Mutating a minibinder against a putative Deinococcus carboxylesterase

Target, a putative carboxylesterase from Deinococcus: MTAEPGGHELTTIVQPPRAPQPGKAPALVLLHGVGANETSLLGLTPRLDPRLTIISVRAPLELHPGGYGFFRVQFTPEPVIVPHEAEASRQMLIEFLPRLVRQHGIDPEKVFVLGFSQGAIIGASVALSRPDLVAGLVMLSGRILPEARPHFQPRDGLDHLPVFVGHGVADSKLGIHHGRASQALLAELGVQLTCREYDMGHEISPQELDDVNAWLSDRL

Starting minibinder: MDEEELKRVFDSLAEDEYMLFRFHLYELEREIKNAGNDPEGWRKVIKIAIYLIKLLIKFYKRYKAQ

In silico complex, binder last:
């Protein structure tokens, strides 16, 4: 009956359900893009299912005052990630999620992760390596890190994991080929895949958010 | 503020801030299309427009404070 001892703590903002239900609540864990912070995605949450507890997580690396990331990208001269930072972020989130579940009365079978951009990249690394910790993954404008593949579960460990992939066809930051490569790899890995492409850039449109919310609501 | 300064303000935004601004701009466009002659629809449009103006003021003040 003891509280789980503290490990690495990530800064969070927690929004309780707007329409609480009896028992433990489902949760949506939000992972922001590079250079943003734990407030950045909260403008979207009024449109999301009111049964959700929202847990917005600040990435561990301060890149500049008020701006955070899960890993740096180095240009040499092509962009290359810093792999040990991405791996450290994956491990921190894996350790942190069970504590959040306990601390906030979350149903451990109803923890969803939504990431945008770099947050989608790390969210995928978490969910594909530890599908036991999440009920589903929403990858928005992201990609799959090859560096994380050695940690991914085999097909029979992933075939129950729902994944939503959304990507803008005109995305100039992470071109649409990244979304399509993600779809192909996720299909190969055997996840329960839902894919949508949108007439937008590196962004989230109301139509995409409507689709995400319907997908989430069907699974709560 | 001229077009070049406005561009610099938007270039200073984190991708999530730009994304959120664009999200509400799309939302505004959609609500204008759907409002027709419905006064409640136009109240939603005005609310979103005010929020967008507040965001722009916030972005500009932060940019000028640098």
């Amino acid at each position: 009956m003891t509280a789980e001892p503290g490990g690495h703590e990530l800064t969070t903002i927690v929004q309780p359900p707007r329409a609480p239900q009896p028992g433990k609540a489902p949760a949506l864990v939000l992972l922001h893009g590079v250079g943003a912070n734990e407030t950045s995605l909260l403008g979207l949450t009024p449109r999301l299912d009111p049964r959700l507890t929202i847990i917005s997580v600040r990435a561990p690396l301060e890149l500049h005052p008020g701006g955070y990331g899960f890993f740096r990208v180095q240009f040499t001269p092509e962009p290359v990630i810093v792999p040990h930072e991405a791996e450290a972020s994956r491990q921190m989130l894996i350790e942190f999620l069970p504590r959040l579940v306990r601390q906030h009365g979350i149903d451990p079978e109803k923890v969803f992760v939504l990431g945008f951009s770099q947050g989608a990249i790390i969210g995928a690394s978490v969910a594909l390596s530890r599908p036991d910790l999440v009920a589903g993954l929403v990858m928005l404008s992201g990609r799959i890190l090859p560096e994380a593949r050695p940690h991914f579960q085999p097909r029979d460990g992933l075939d129950h994991l729902p994944v939503f992939v959304g990507h803008g066809v005109a995305d100039s930051k992470l071109g649409i080929h990244h979304g399509r490569a993600s779809q192909a790899l996720l299909a190969e890995l055997g996840v329960q895949l839902t894919c949508r492409e949108y007439d937008m850039g590196h962004e989230i449109s109301p139509q995409e958010l409507d689709d995400v919310n319907a997908w989430l609501s069907d699974r709560l | 503020m001229d077009e070049e300064e406005l561009k610099r303000v938007f270039d200073s935004l984190a991708e999530d801030e730009y994304m959120l601004f664009r999200f509400h701009l799309y939302e505004l466009e959609r609500e204008i299309k759907n409002a027709g002659n419905d006064p409640e629809g136009w109240r939603k449009v005005i609310k979103i427009a005010i929020y967008l103006i507040k965001l722009l003021i916030k972005f500009y003040k932060r940019y000028k404070a640098q």

All structures and binding effects described here were computed, and none was measured.

Trial 1. R22F+F23Q ranked far worse than the starting design. Binder Arg22 had formed a salt bridge with target Glu203, while binder Phe23 had rested against target Leu44, Arg47, Ile204, Ser205, Pro206 and Leu209. The variant could not be placed on the target with confidence, so its contacts were unknown. Removing a charge pair and putting a polar amide on a largely hydrophobic patch could both have hurt. The starting sequence remained the working design.

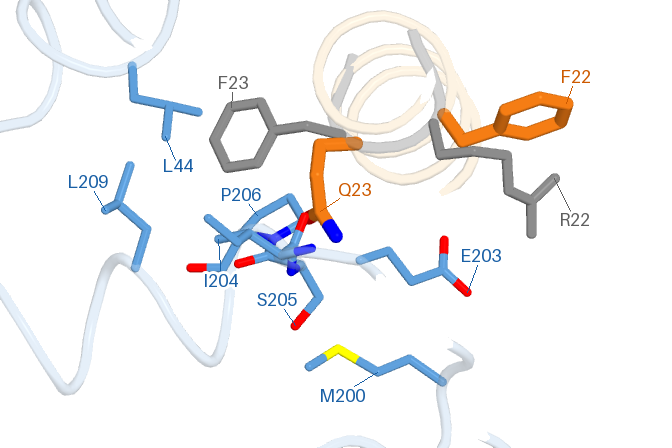
R22F+F23Q overlaid on the earlier pose near target Leu44, Glu203, Ile204 and Leu209, with old side chains in gray, new ones in orange and target residues in blue. Here and below, any dashes link polar atoms that lie close in one sampled model; the description keeps to bonds found in a majority of the models.

Trial 2. A14I left the ranking about the same. In a binder loop, Ala14 had touched target Ala36, and the larger isoleucine reached Gly35 as well. Meanwhile, binder Asp16 lost touch with target His32, and binder Leu20 with target Leu44, which may have offset the gain. The mutation was not kept.

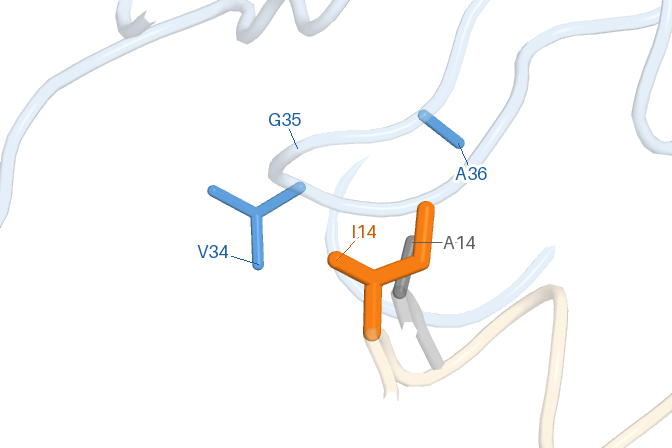
A14I beside target Val34, Gly35 and Ala36.

Trial 3. R8K+R62K came out level with the working design. These positions, in the binder's first and third helices, had no lasting contact with the target before or after. Exchanging one positive side chain for another away from the interface apparently mattered little, and both arginines stayed.

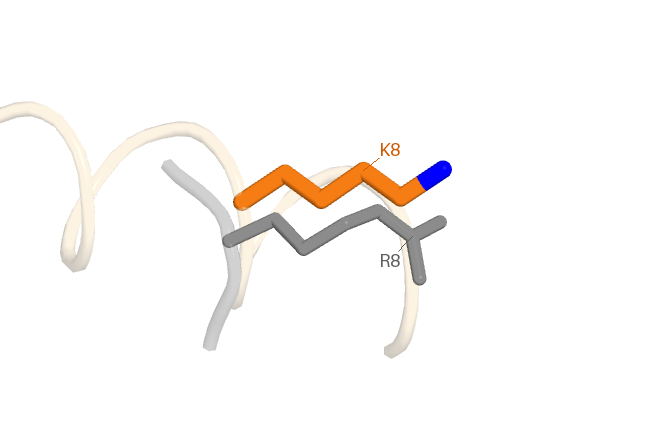
R8K, with no target residue near enough to be drawn.

Trial 4. E15Y+D16Y came out behind in the prediction and was dropped. In the binder's second helix, Glu15 had hydrogen-bonded to target Ser117, His202 and the Val34 backbone, and Asp16 to the target's Gly33 backbone. Both had also touched target Phe116. Of those hydrogen bonds, the tyrosines kept only the one to Val34, and they lay against target Ala36 and Ser40 without reaching Phe116. Binder Met19 also lost target Leu44 and Ile204. The bulky rings probably could not fit where the carboxylates had found their partners.

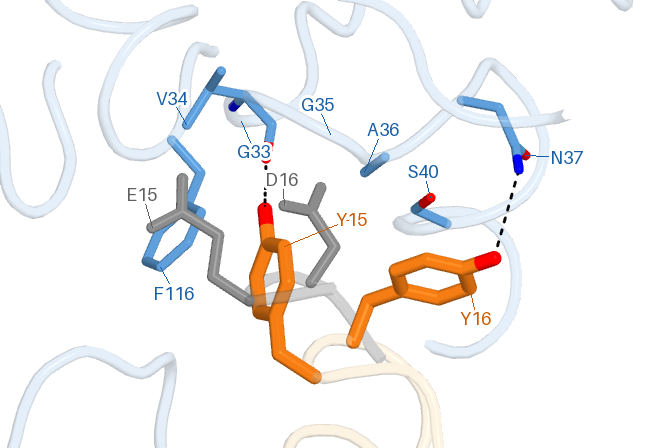
E15Y+D16Y among target Gly33, Val34, Ala36, Ser40 and Phe116.

Trial 5. With E15I+D16N+H24R, the design ranked far worse, and the mutations were discarded. No reliable pose emerged. Isoleucine could not make the side-chain hydrogen bonds of binder Glu15, and asparagine removed the charge of Asp16. Binder His24 had only grazed target Gly43 and Arg47, but an arginine there might have been repelled by the latter. The three effects could not be separated.

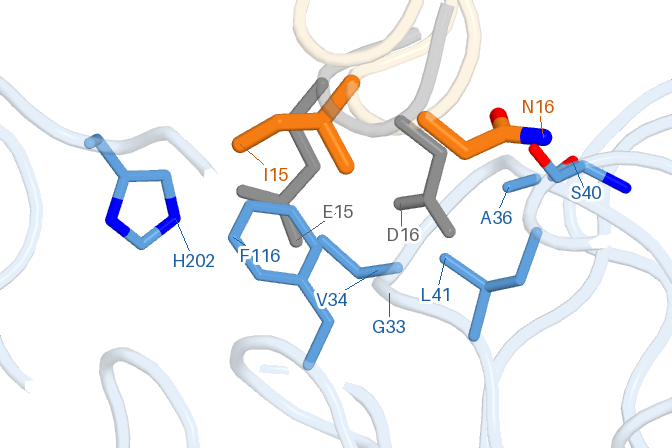
E15I and D16N superimposed on the earlier pose, near target Gly33, Val34, Ser40, Phe116 and His202.

Trial 6. F23I fell far behind in the prediction and was not kept. This single mutation was enough to leave the binding pose uncertain. Isoleucine is hydrophobic too, but it is shorter than phenylalanine and branches close to the backbone. The target patch between Leu44, Ile204, Pro206 and Leu209 therefore seemed to need the reach and broad face of the ring as well as a nonpolar side chain.

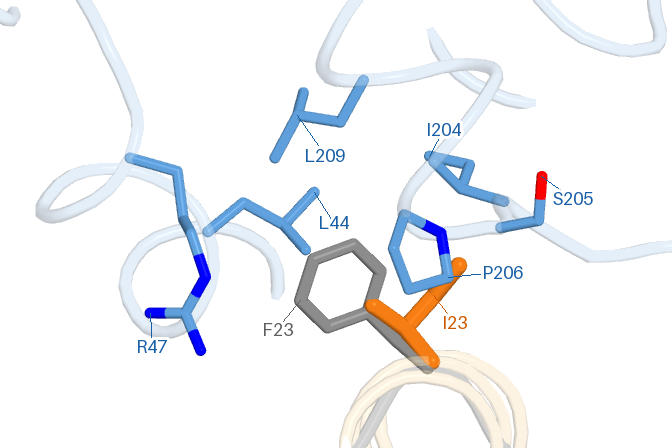
F23I placed on the earlier pose, facing target Leu44, Arg47, Ile204, Pro206 and Leu209.

Trial 7. Y26K ranked better and became the working design. Binder Tyr26, on the second helix, had hydrogen-bonded to target Glu203 and lain against Ser205 and Pro206. Lysine gave up Ser205 but kept Pro206, and it turned the Glu203 interaction into a salt bridge. A flexible, positive side chain likely suited this acidic stretch of target loop better than a neutral ring did.

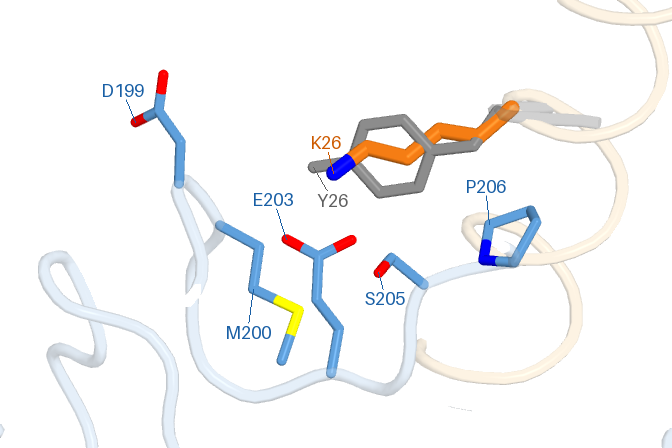
Y26K next to target Asp199, Glu203, Ser205 and Pro206.

Trial 8. M19R+E27D ranked worse, so the working design was unchanged. At binder position 19, arginine retained methionine's contacts with target Phe116 and Glu203 but lost the hydrophobic Leu44 and Ile204. Binder Asp27 preserved the salt bridge from Glu27 to target Arg47 and added a contact with Pro206. Elsewhere, binder Glu15 gained a salt bridge to target Lys173 but let go of Val34, Phe116 and Ser117. A charge on a nonpolar surface may have disturbed the fit, although neither mutation was tested alone.

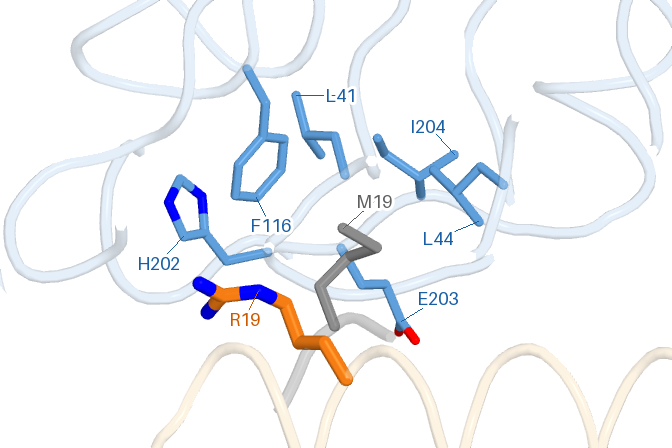
M19R with target Leu44, Phe116, Glu203 and Ile204.

Trial 9. F23H+K26R+R30K came out far behind and was set aside. Binder His23 still touched target Leu44, Pro206 and Leu209 and hydrogen-bonded to the Ile204 backbone, but no longer reached Arg47 or Ser205. Binder Arg26 maintained the salt bridge to target Glu203. Binder Lys30 made no lasting contact, whereas Arg30 had paired with target Asp210. The smaller, more polar ring and the missing charge pair were both plausible causes.

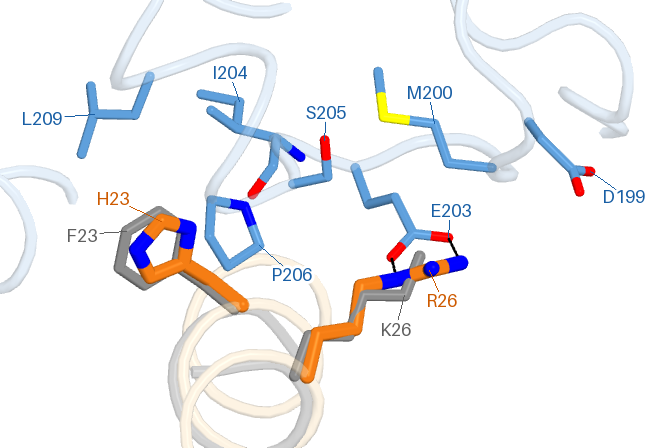
F23H and K26R near target Met200, Glu203, Ile204, Pro206 and Leu209.

Trial 10. M19I+F23G+E27K ranked far worse and was not carried forward. The prediction settled on no dependable pose. Glycine removed the binder's Phe23 ring entirely and tends to weaken helices, while isoleucine lacked the reach of Met19. Lysine put a positive charge where binder Glu27 had paired with target Arg47. In light of trial 6, losing the ring might have been enough by itself.

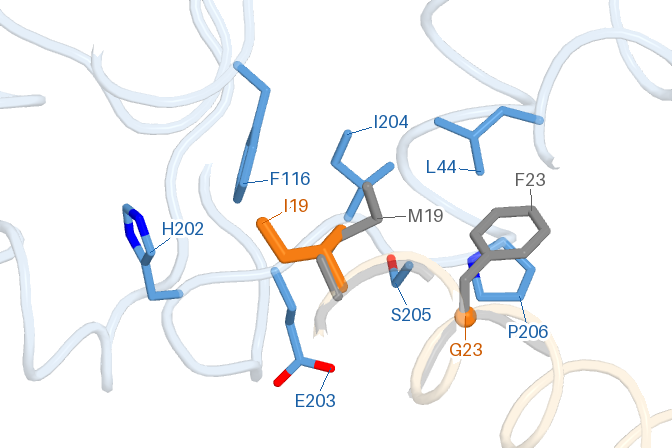
M19I and F23G overlaid on the earlier pose, with target Leu44, Phe116, Ile204 and Pro206.

Trial 11. E15D+D16N+F23L also landed far behind in the prediction, leaving the working design as it was. Each mutation looked conservative, yet together they gave no trustworthy pose. At binder position 15, aspartate may have been too short to reach target Ser117 and His202. Asparagine neutralized position 16, and leucine offered less surface than Phe23. Staying within a chemical family did not guarantee a similar fit.

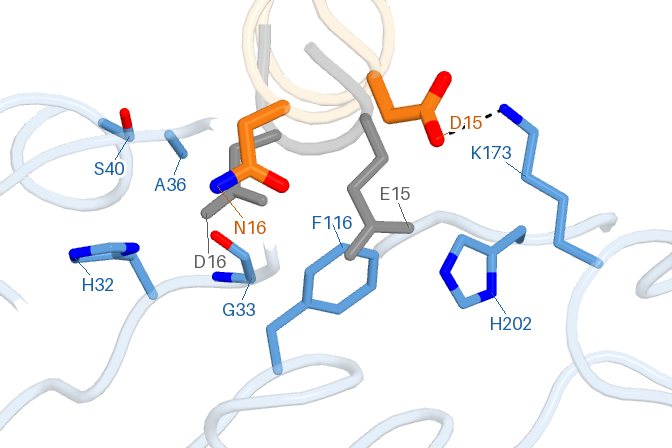
E15D and D16N near target His32, Gly33, Phe116, Lys173 and His202.

Trial 12. A14I+L20M came out ahead in the prediction, and both mutations joined Y26K in the working design. Binder Ile14 again touched target Gly35 and Ala36. Binder Met20 kept leucine's contacts with Gly43 and Leu44 on a target helix and extended to Leu41. New hydrogen bonds also linked binder Asp16 to target Ser40, and binder Lys26 to the target's Asp199 backbone. Since A14I alone had been neutral, the longer, more flexible methionine was the likelier contributor, though it was not tested separately.

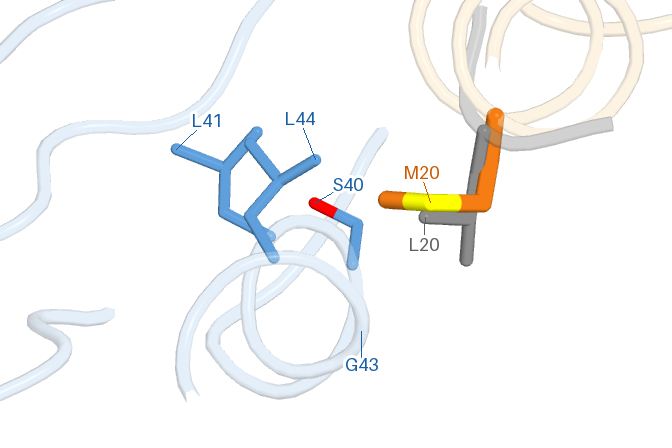
L20M against target Ser40, Leu41, Gly43 and Leu44.

Trial 13. D38S ranked about the same and was not adopted. Neither aspartate nor serine in this binder loop made steady contact with the target. Binder Ile14 slipped away from target Gly35 with no clear effect on the ranking, suggesting that this contact counted for little.

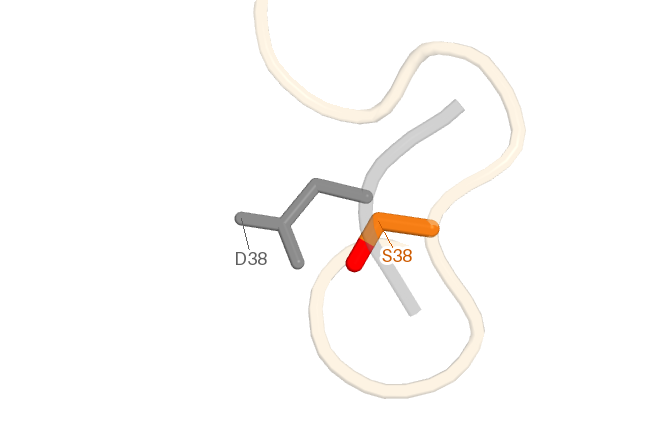
D38S, with no target residue within drawing range.

Trial 14. I14M+M20V+R30F ranked far worse, and the working design stood. Binder Met14 added a contact with target Asn37, and Val20 touched the same target residues as Met20 had. Phe30, however, found no partner to replace the salt bridge from binder Arg30 to target Asp210. Binder Glu15 also lost target Val34, Phe116 and Ser117. Both ends of the binding helix thus seemed less well anchored, but no single mutation could be blamed.

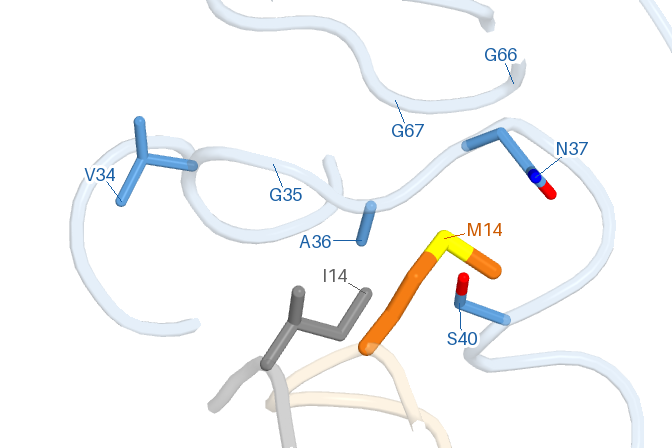
I14M beside target Gly35, Ala36 and Asn37.

Trial 15. E15I+E27R came out far behind and was discarded. The position of the binder on the target became uncertain. Isoleucine had no polar group to offer target Val34, Ser117 and His202, the hydrogen-bond partners of binder Glu15. Arginine at binder position 27 would have faced the like charge of target Arg47. Either change could have contributed.

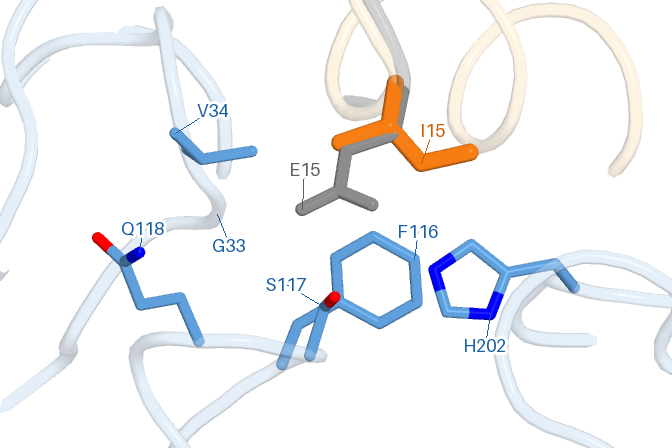
E15I superimposed on the earlier pose, near target Val34, Phe116, Ser117 and His202.

Trial 16. F10L+E27T+I48L ranked better and became the working design. Binder Thr27 replaced glutamate's salt bridge to target Arg47 with a hydrogen bond, showing that a negative charge was not required there. Positions 10 and 48, in the binder's first and third helices, made no lasting target contact before or after, though they might have altered the binder's own packing. The contacts did not explain the gain, and none of the three mutations could be credited alone.

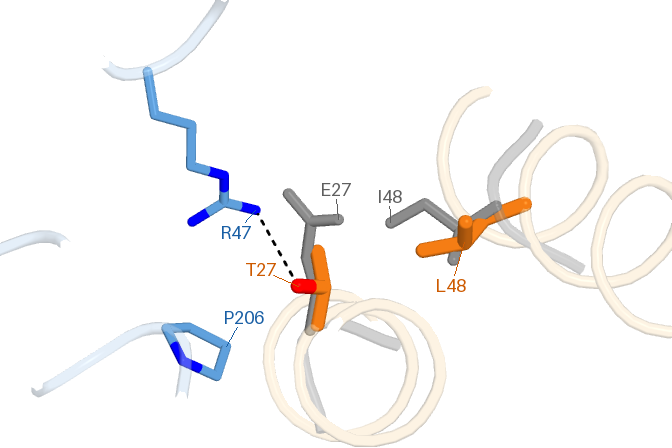
E27T and I48L, with target Arg47 and Pro206.

The best design overall carried F10L+A14I+L20M+Y26K+E27T+I48L. It ranked far better than the starting design, and its interface was predicted with confidence.

Final minibinder: MDEEELKRVLDSLIEDEYMMFRFHLKTLEREIKNAGNDPEGWRKVIKLAIYLIKLLIKFYKRYKAQ

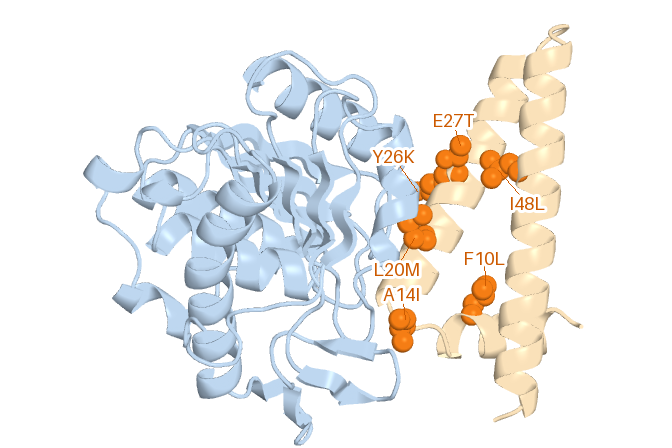
The final complex, with the target in pale blue, the binder in pale orange and side chains that differ from the start as orange spheres.

The predictions favored a binder that met this target with one face of its second helix. At one end, they favored Glu15, hydrogen-bonded to target Ser117, His202 and the Val34 backbone, and Asp16, bonded to target Ser40 and the Gly33 backbone. In the middle, they favored nonpolar side chains: Met19 against target Phe116 and Ile204, Met20 against Gly43 and Leu44, and above all the ring of Phe23 among Leu44, Ile204, Pro206 and Leu209. Along the rest of the helix, they favored positive side chains facing the target's acids, with Arg22 and Lys26 at Glu203 and Arg30 at Asp210. Position 27 could meet target Arg47 with either an acid or a small hydrogen-bonding residue.

The clearest thing to avoid was replacing Phe23, since even isoleucine alone ranked far worse. Designs also fell behind when they altered Glu15 or Asp16, replaced Met19, Arg22 or Arg30, or put a positive charge at position 27, although those changes were only tried in combinations. Swaps confined to positions away from the interface made little predicted difference.